# Nanobody variants against killer cell lectin-like receptor subfamily F member 1

Target sequence, from Percomorphaceae: MDKVILIKEKKTWDEALDYCREKHRDLVSITDRHQQRWVEKRAKMADTEFVWLGMRYTCTLDLWFWVSDRLVCYDNWAQDEKIEGCDRATAMKRDGKWYERREGESLNCICAL

Starting nanobody (VHH): DVQLVESGGGLVQPGGSLRLSCAASGFVSDILIMGWFRQAPGKEREFIGAITWGIGKTFYAVSEKGRFTISRDNSKNTLYLQMNSLRPEDTAVYYCAAITRRRGGGGDFAYWGQGTLVTVSS

The two are predicted to dock like this:
């Protein structure tokens, strides 16, 4: 069972990744519905409308990947996301749905423990 | 940082086969995805395919017609490209590249080898 923690300081996606890896384990990965519900509970407490997840887009492969080296099988995308650039990462809105956001946006994040 | 060194290029007859290798060193535990690219003279660098380092799932460019196979050996930190039924239009410098967990890659291929030349000619 993976525990997660909300980090209420605003960080770009890269800063959030570095922080989670330095202070905890990694930026959170969500591989099933159970993990999704745990992360949703933390996201509702966020100071920002969206929170960073450990998922990133690669233009060359036209796919999303977890930085934890896990296969993307489970997803909770809000809608069919149109990728508008190569600088995109995944954030969760307070309602639990996933959105692509520009990596330079400063948001709260959720780390895996 | 990750350092990548390609090898295995050379001159080959049309219809022949060649196996390229790419040895990774340095912070190899940060590698998430490795891929092969090529660049023919006067052309832009072209994606061939990639493999996820942990799971081993492969992805090939839409234009790839099944003549090339990507594999890896994690115990040797080595990526391979098996090229079969080679044609003169496959003549190019072949590069390996990596996506890593570290910043600076921006979620795309940021670490590149110096390349190995493949020439397909009579």
């Amino acid at each position: 069972m993976d525990k997660v923690i909300l980090i209420k300081e605003k960080k770009t996606w890269d800063e959030a990744l570095d922080y989670c890896r330095e202070k905890h384990r990694d930026l959170v990965s969500i591989t099933d519905r159970h993990q999704q519900r745990w992360v949703e509970k933390r996201a509702k407490m966020a100071d920002t409308e969206f929170v960073w997840l450990g998922m990133r887009y690669t233009c060359t492969l036209d796919l999303w990947f977890w930085v934890s080296d896990r296969l993307v099988c489970y997803d909770n995308w809000a809608q069919d996301e149109k990728i508008e650039g190569c600088d995109r990462a995944t954030a969760m809105k307070r309602d639990g749905k996933w959105y692509e956001r520009r990596e330079g946006e400063s948001l709260n994040c959720i780390c895996a423990l | 940082d990750v350092q990548l060194v390609e090898s295995g290029g050379g001159l080959v007859q049309p219809g022949g086969s060649l196996r390229l290798s790419c040895a990774a060193s340095g912070f190899v535990s940060d590698i998430l995805i490795m891929g092969w690219f090529r660049q023919a003279p006067g052309k832009e660098r072209e994606f061939i395919g990639a493999i996820t380092w942990g799971i081993g799932k492969t992805f090939y460019a839409v234009s790839e017609k099944g003549r090339f196979t990507i594999s890896r050996d994690n115990s040797k930190n080595t990526l391979y490209l098996q090229m079969n039924s080679l044609r003169p239009e496959d003549t190019a410098v072949y590069y390996c590249a990596a996506i890593t967990r570290r910043r600076g890659g921006g979620g795309d291929f940021a670490y590149w080898g110096q390349g190995t030349l493949v020439t397909v000619s009579s």

The starting binder sat on a largely hydrophobic target patch formed by T60, L61, L63, F65 and V67, with T58, R21, D69, R70 and L71 also in contact. All three binder CDRs took part, along with framework residues F37 and F47. Numbering is sequential along each chain and follows no antibody scheme.

Every structure and binding outcome here came from computation, not experiment. A script chose the changes and applied them to the parent, meaning the best binder at that point.

## G54K+I55G+F109Q

In CDR2, G54 grazed target D69, and I55 lay against R70 and L71. In CDR3, F109 rested on target T60. Predicted affinity increased greatly, and this variant became the parent.

The pose shifted. K54 formed a salt bridge with target D26 and a hydrogen bond to the R25 backbone, despite the nearby positive R21. G55 made only glancing contacts, and Q109 had no steady partner. The charge pair plausibly helped, but no change was tested alone.

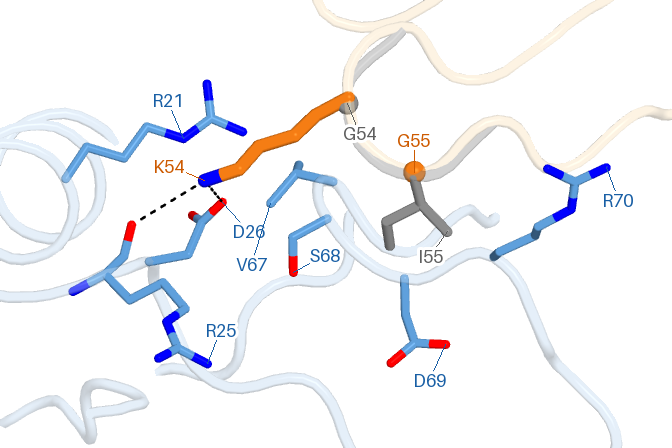
G54K and I55G near target R21, R25, D26 and R70, with the old binder laid onto the new pose (old side chains gray, new orange, target blue). Here and below, any dashes link polar atoms that lie close in one sampled model; the discussion ignores those that don't recur across predictions.

## K54E+I99M+G107M

Binder K54 paired with target D26, I99 lay on T60 and L61, and the G107 backbone hydrogen-bonded to E103. Incorporating these changes was predicted to reduce affinity sharply, so the parent stayed.

E54 put a negative charge beside target D26, M99 kept the same partners, and M107 traded its bond for contact with target C86. Repulsion in place of a salt bridge likely contributed.

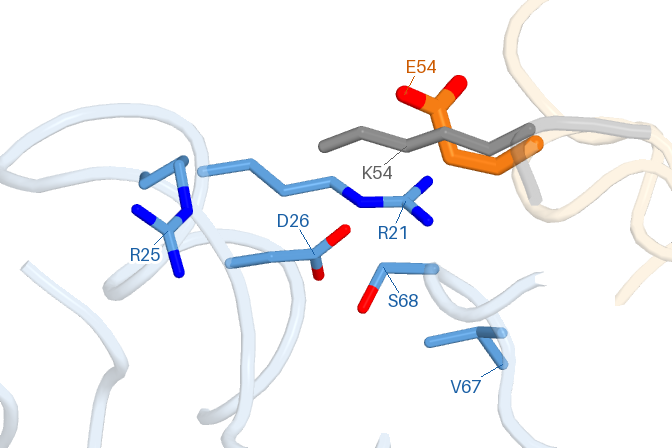
K54E near target R21, D26 and S68.

## D108E

In CDR3, D108 touched and hydrogen-bonded to target T58. With this change, modelled binding strengthened, and E108 was carried forward.

E108 hydrogen-bonded to target T58 and T60 and the backbone of C59 and T60, while its own backbone bonded to that of C86. The extra methylene probably let the carboxylate settle into this target loop.

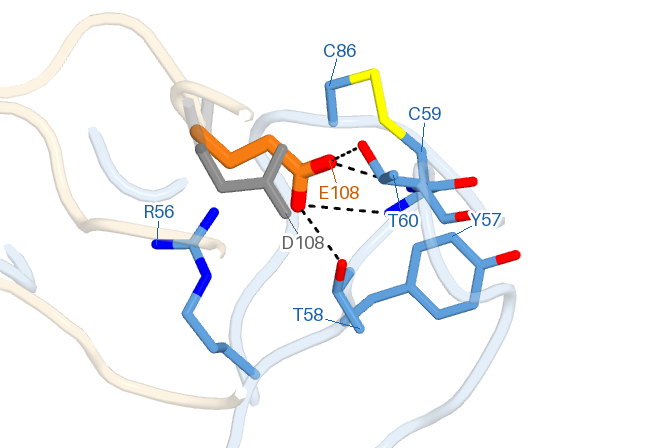
D108E near target T58, C59, T60 and C86.

## R103G

In CDR3, R103 formed a salt bridge with target D18. Predicted binding moved in neither direction, and the parent stayed.

G103 only brushed target D14. The bridge apparently added little, as is common for charge pairs exposed to water.

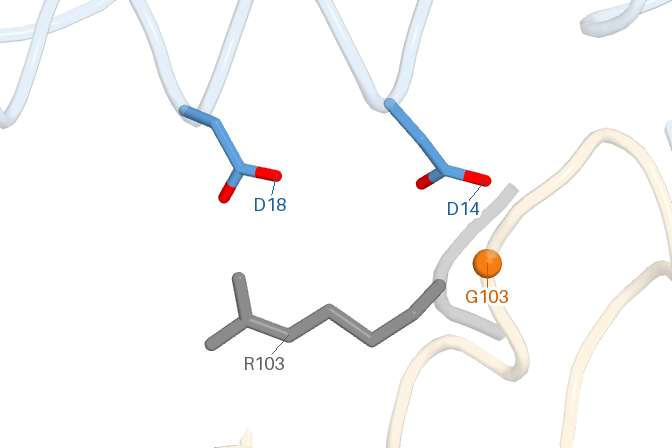
R103G near target D14 and D18.

## G55A

Binder G55 skimmed target V67, S68 and D69. Computed affinity held steady for this variant, and glycine was kept.

A55 rested against target S68 and D69, suggesting room for a methyl group but little reward from these polar neighbours.

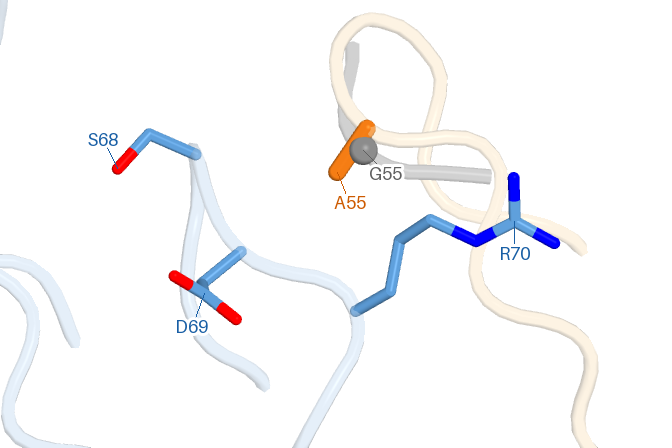
G55A near target S68, D69 and R70.

## R101Y

In CDR3, R101 made a salt bridge with target D18. In the prediction, this variant looked like a wash, and it was not adopted.

Y101 lay against target D14 and L17 and hydrogen-bonded to D18, perhaps an even trade for the charge pair.

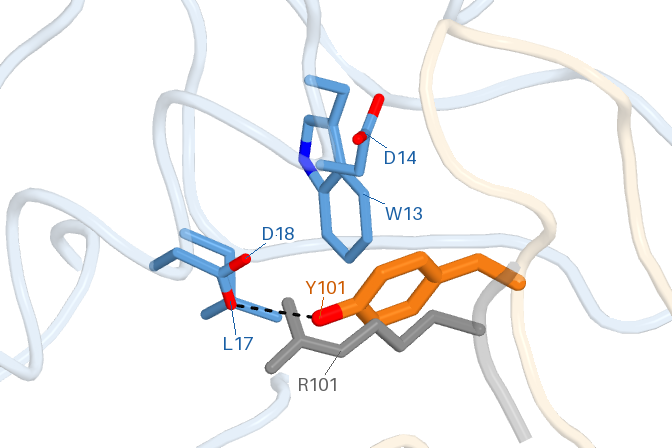
R101Y near target D14, L17 and D18.

## F59M+G106F+E108S

Binder F59 covered target L63 and F65, the G106 backbone bonded to E103, and E108 held T58 through T60 and C86. Predicted affinity fell far below that of the parent, which was retained.

No reliable pose emerged, so contacts could not explain the result. Serine was probably too short to replace glutamate, though any of the changes could have contributed.

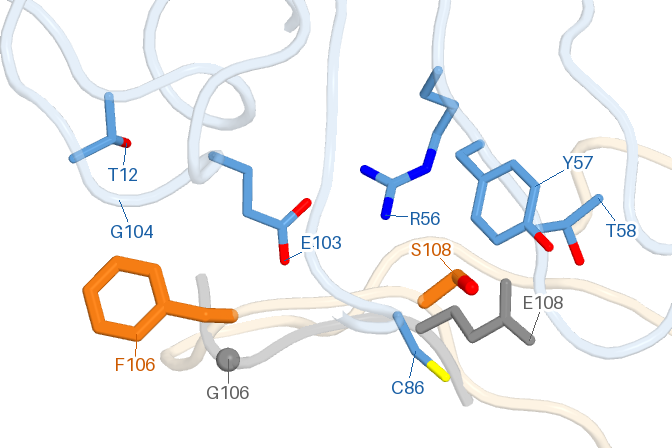
E108S and G106F near target R56, T58, C86 and E103.

## T52D

In CDR2, T52 leaned on target F65. Incorporating aspartate was predicted to reduce affinity greatly, and threonine stayed.

D52 scarcely reached target F65, W66 and D69, and CDR3 lost backbone bonds to D14 and C86. A carboxylate likely fitted poorly between an aromatic ring and another acid.

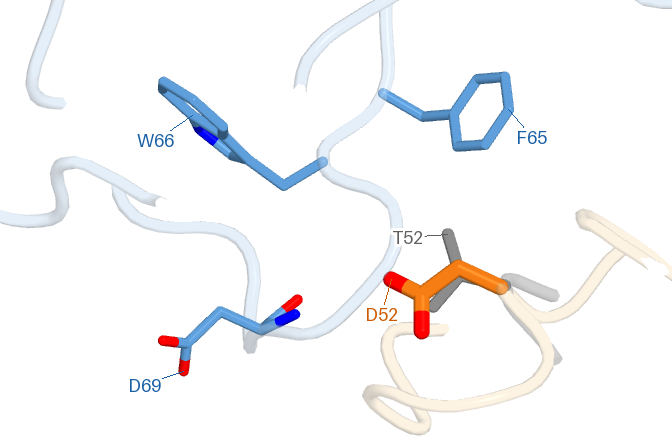
T52D near target F65, W66 and D69.

## L32I+G55A+F59W

In CDR1, L32 touched target W13 and F65. In CDR2, G55 skimmed target V67 through D69, and F59 covered L63 and F65. With these changes, modelled binding weakened greatly, and none was kept.

I32 exchanged target W13 for R56, A55 met S68, and W59 left F65 while reaching L61 and R70. Since G55A alone had been neutral, disturbed packing at binder position 32 or 59 seemed the likelier cause.

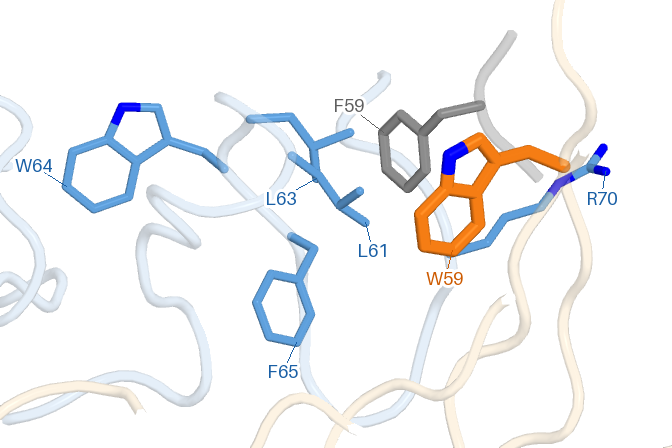
F59W near target L61, L63, F65 and R70.

## E108M

Binder E108 hydrogen-bonded to target T58, C59, T60 and C86. The direction of predicted binding was downward, so glutamate stayed.

M108 lay against target R56 and made none of those bonds. Methionine has similar reach, which suggested that length without a carboxylate was insufficient.

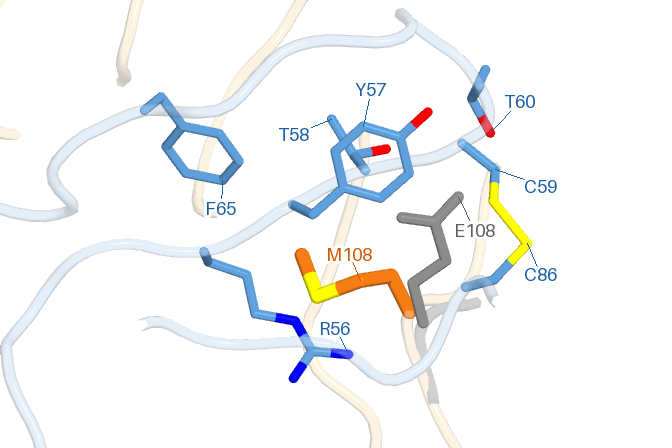
E108M near target R56, T58, C59 and T60.

## R101N

Binder R101 still paired with target D18. Computed affinity improved for this variant, which became the parent.

N101 rested on target W13 and hydrogen-bonded to R56 and E103. Binder G105 gained a backbone bond to target D14, while G106 lost its bond to E103. The short amide apparently suited a polar niche that neither arginine nor tyrosine had used.

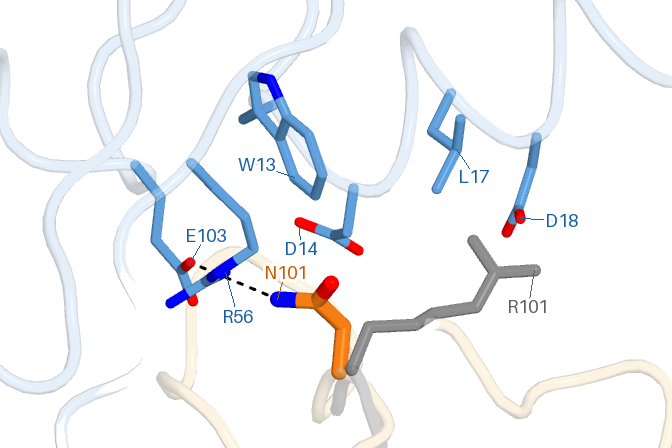
R101N near target W13, D18, R56 and E103.

## F59H

Binder F59 spanned target L63 and F65. In the prediction, this variant looked like a step backward, and it was dropped.

H59 kept target L63 but lost F65. The smaller, more polar ring probably covered this hydrophobic surface less well.

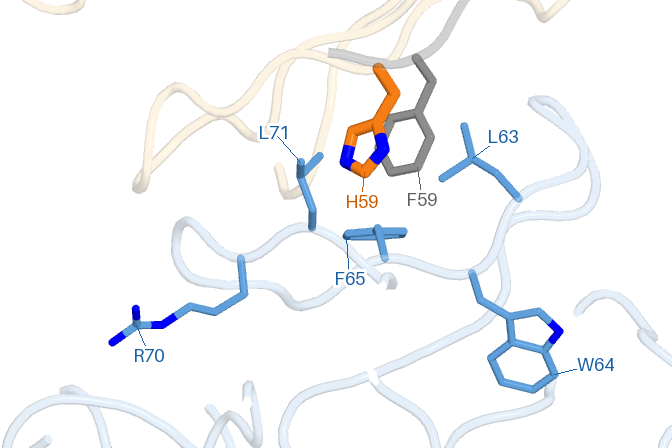
F59H near target L63 and F65.

## G55Y+G106A+G107D

Binder G55 grazed target V67 through R70, G106 brushed E103, and the G107 backbone bonded to E103. Predicted affinity decreased steeply, leaving the parent in place.

Y55 lay along target V67 through D69 and hydrogen-bonded to D26, which lost its salt bridge with binder K54. A106 still brushed target E103, but D107 had no stable contact. Competition for D26 and repulsion from E103 were both plausible causes.

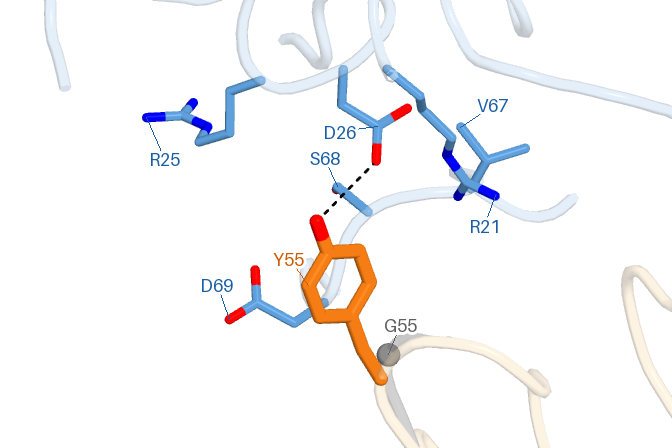
G55Y near target D26, V67, S68 and D69, with the old binder laid onto the new pose.

## I33L

In CDR1, I33 sat against target L61 and F65. Incorporating leucine was predicted to reduce affinity, and isoleucine stayed.

L33 kept target F65 but exchanged L61 for T58. CDR2 contacts also rearranged, with T52 leaving target F65 and K54 losing its bridge to D26. Because these side chains are isomers, branching appeared to matter.

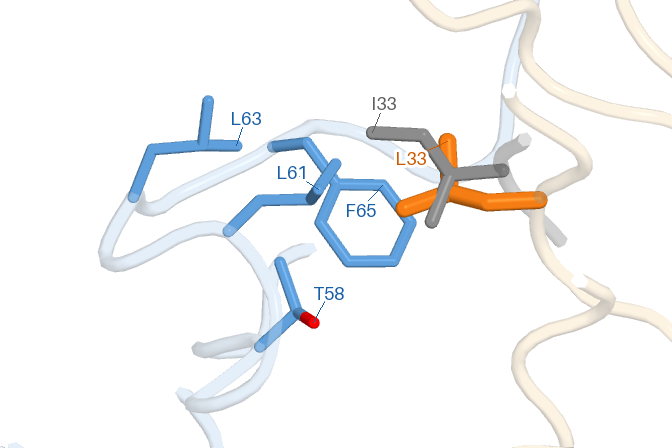
I33L near target T58, L61 and F65.

## L32Y

Binder L32 nestled against target W13 and F65. With this change, modelled binding weakened considerably, and leucine was kept.

Y32 retained both partners and added hydrogen bonds to target D14 and R56. However, binder T52 lost target F65, and binder G104 lost its backbone bond to D14. The larger ring may have made its new bonds at its neighbours' expense.

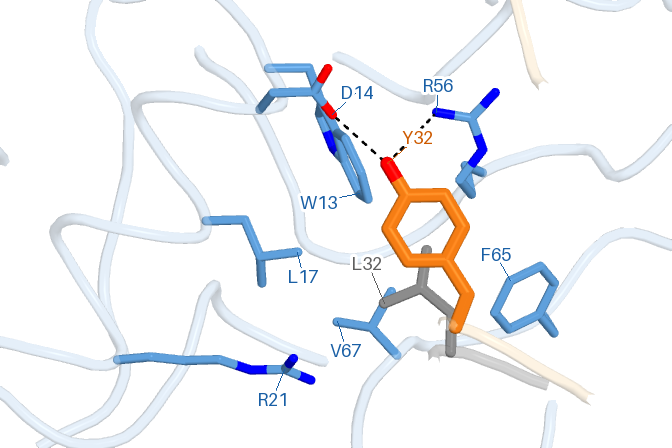
L32Y near target W13, D14, R56 and F65.

## N101R+R103Y+E108D

Binder N101 engaged target W13, R56 and E103, R103 grazed D14, and E108 held T58 through T60 and C86. Predicted binding moved strongly downward, and the parent stayed.

R101 returned to target D18, which Y103 only brushed. D108 kept bonds to target T58 through T60 and paired with R56, but lost C86. Binder G104 and G105 both released target D14. Undoing two individually favorable changes probably explained much of the decline.

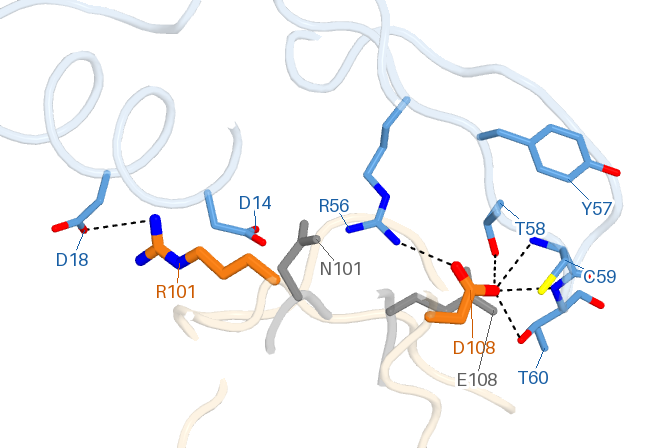
E108D and N101R near target D18, R56, T58 and T60.

## G55E+R103E+G105L

Binder G55 skimmed target V67 through R70, R103 grazed D14, and the G105 backbone bonded to D14. Computed affinity declined sharply for this variant, and it was set aside.

The pose was too uncertain for contacts to explain the loss. New acids near target D69 and D14, or reduced CDR3 flexibility, remained possibilities.

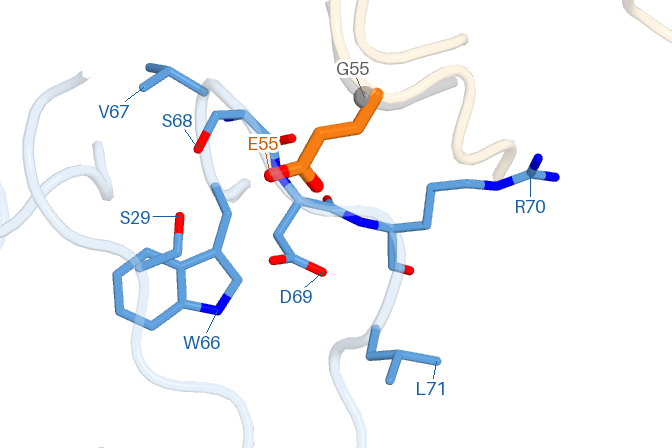
G55E near target V67, S68, D69 and R70, with the variant laid onto the parent's pose.

## K54G+N101R+E108D

Binder K54 paired with target D26, N101 engaged W13, R56 and E103, and E108 held T58 through T60 and C86. In the prediction, this variant looked like a large step backward, and the parent stayed.

G54 lost the bridge, R101 paired with target D14 and D18, and D108 held only T58. Hydrophobic contacts with target W13, L61 and F65 also thinned. The arginine's salt bridges apparently could not offset these combined losses.

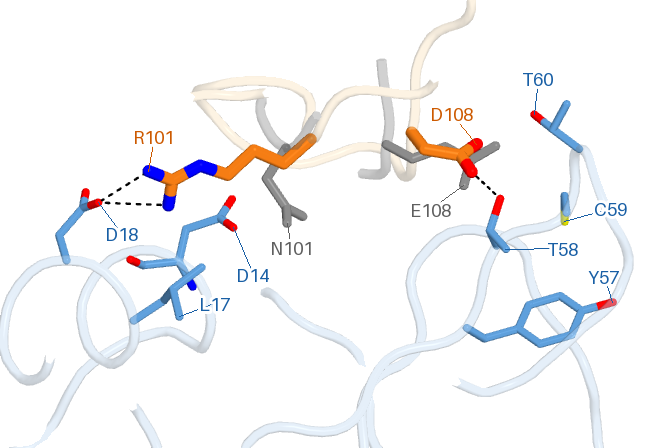
E108D and N101R near target D14, D18, T58 and T60.

## The final design and what the target favors

The best design carried G54K+I55G+R101N+D108E+F109Q. It had a confidently modelled interface and was predicted to bind far better than the starting nanobody.

Final sequence: DVQLVESGGGLVQPGGSLRLSCAASGFVSDILIMGWFRQAPGKEREFIGAITWKGGKTFYAVSEKGRFTISRDNSKNTLYLQMNSLRPEDTAVYYCAAITNRRGGGGEQAYWGQGTLVTVSS

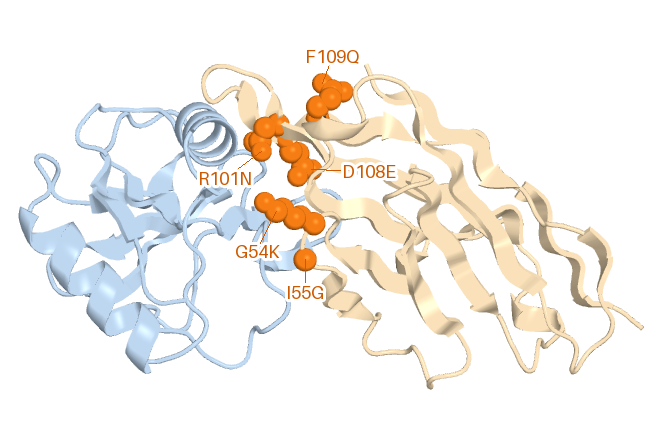
The final complex, with the target pale blue, the binder pale orange and side chains that differ from the start as orange spheres.

The predictions favored a closely fitted, uncharged core. Binder L32, I33, T52 and F59 surrounded target F65, while F37, F47, I99, A110 and W112 covered target T60 and L61. Around this core they favored glutamate at binder position 108 for the target's T58 to T60 segment, and a short amide at 101 for target R56 and E103. A positive residue at 54, facing target D26, also appeared useful, though it was never changed alone. Binder glycines 104, 105 and 107 supplied backbone bonds to target D14 and E103. Position 55 tolerated alanine, and 103 tolerated glycine.

The predictions disfavored aspartate at binder position 52, tyrosine at 32, leucine at 33, histidine at 59 and methionine at 108. Combined changes also cautioned, less directly, against an acid at 54, large residues at 55 and replacing the glycines at 105 to 107. Added hydrogen bonds or salt bridges did not ensure better predicted binding, particularly when packing around target F65 was lost.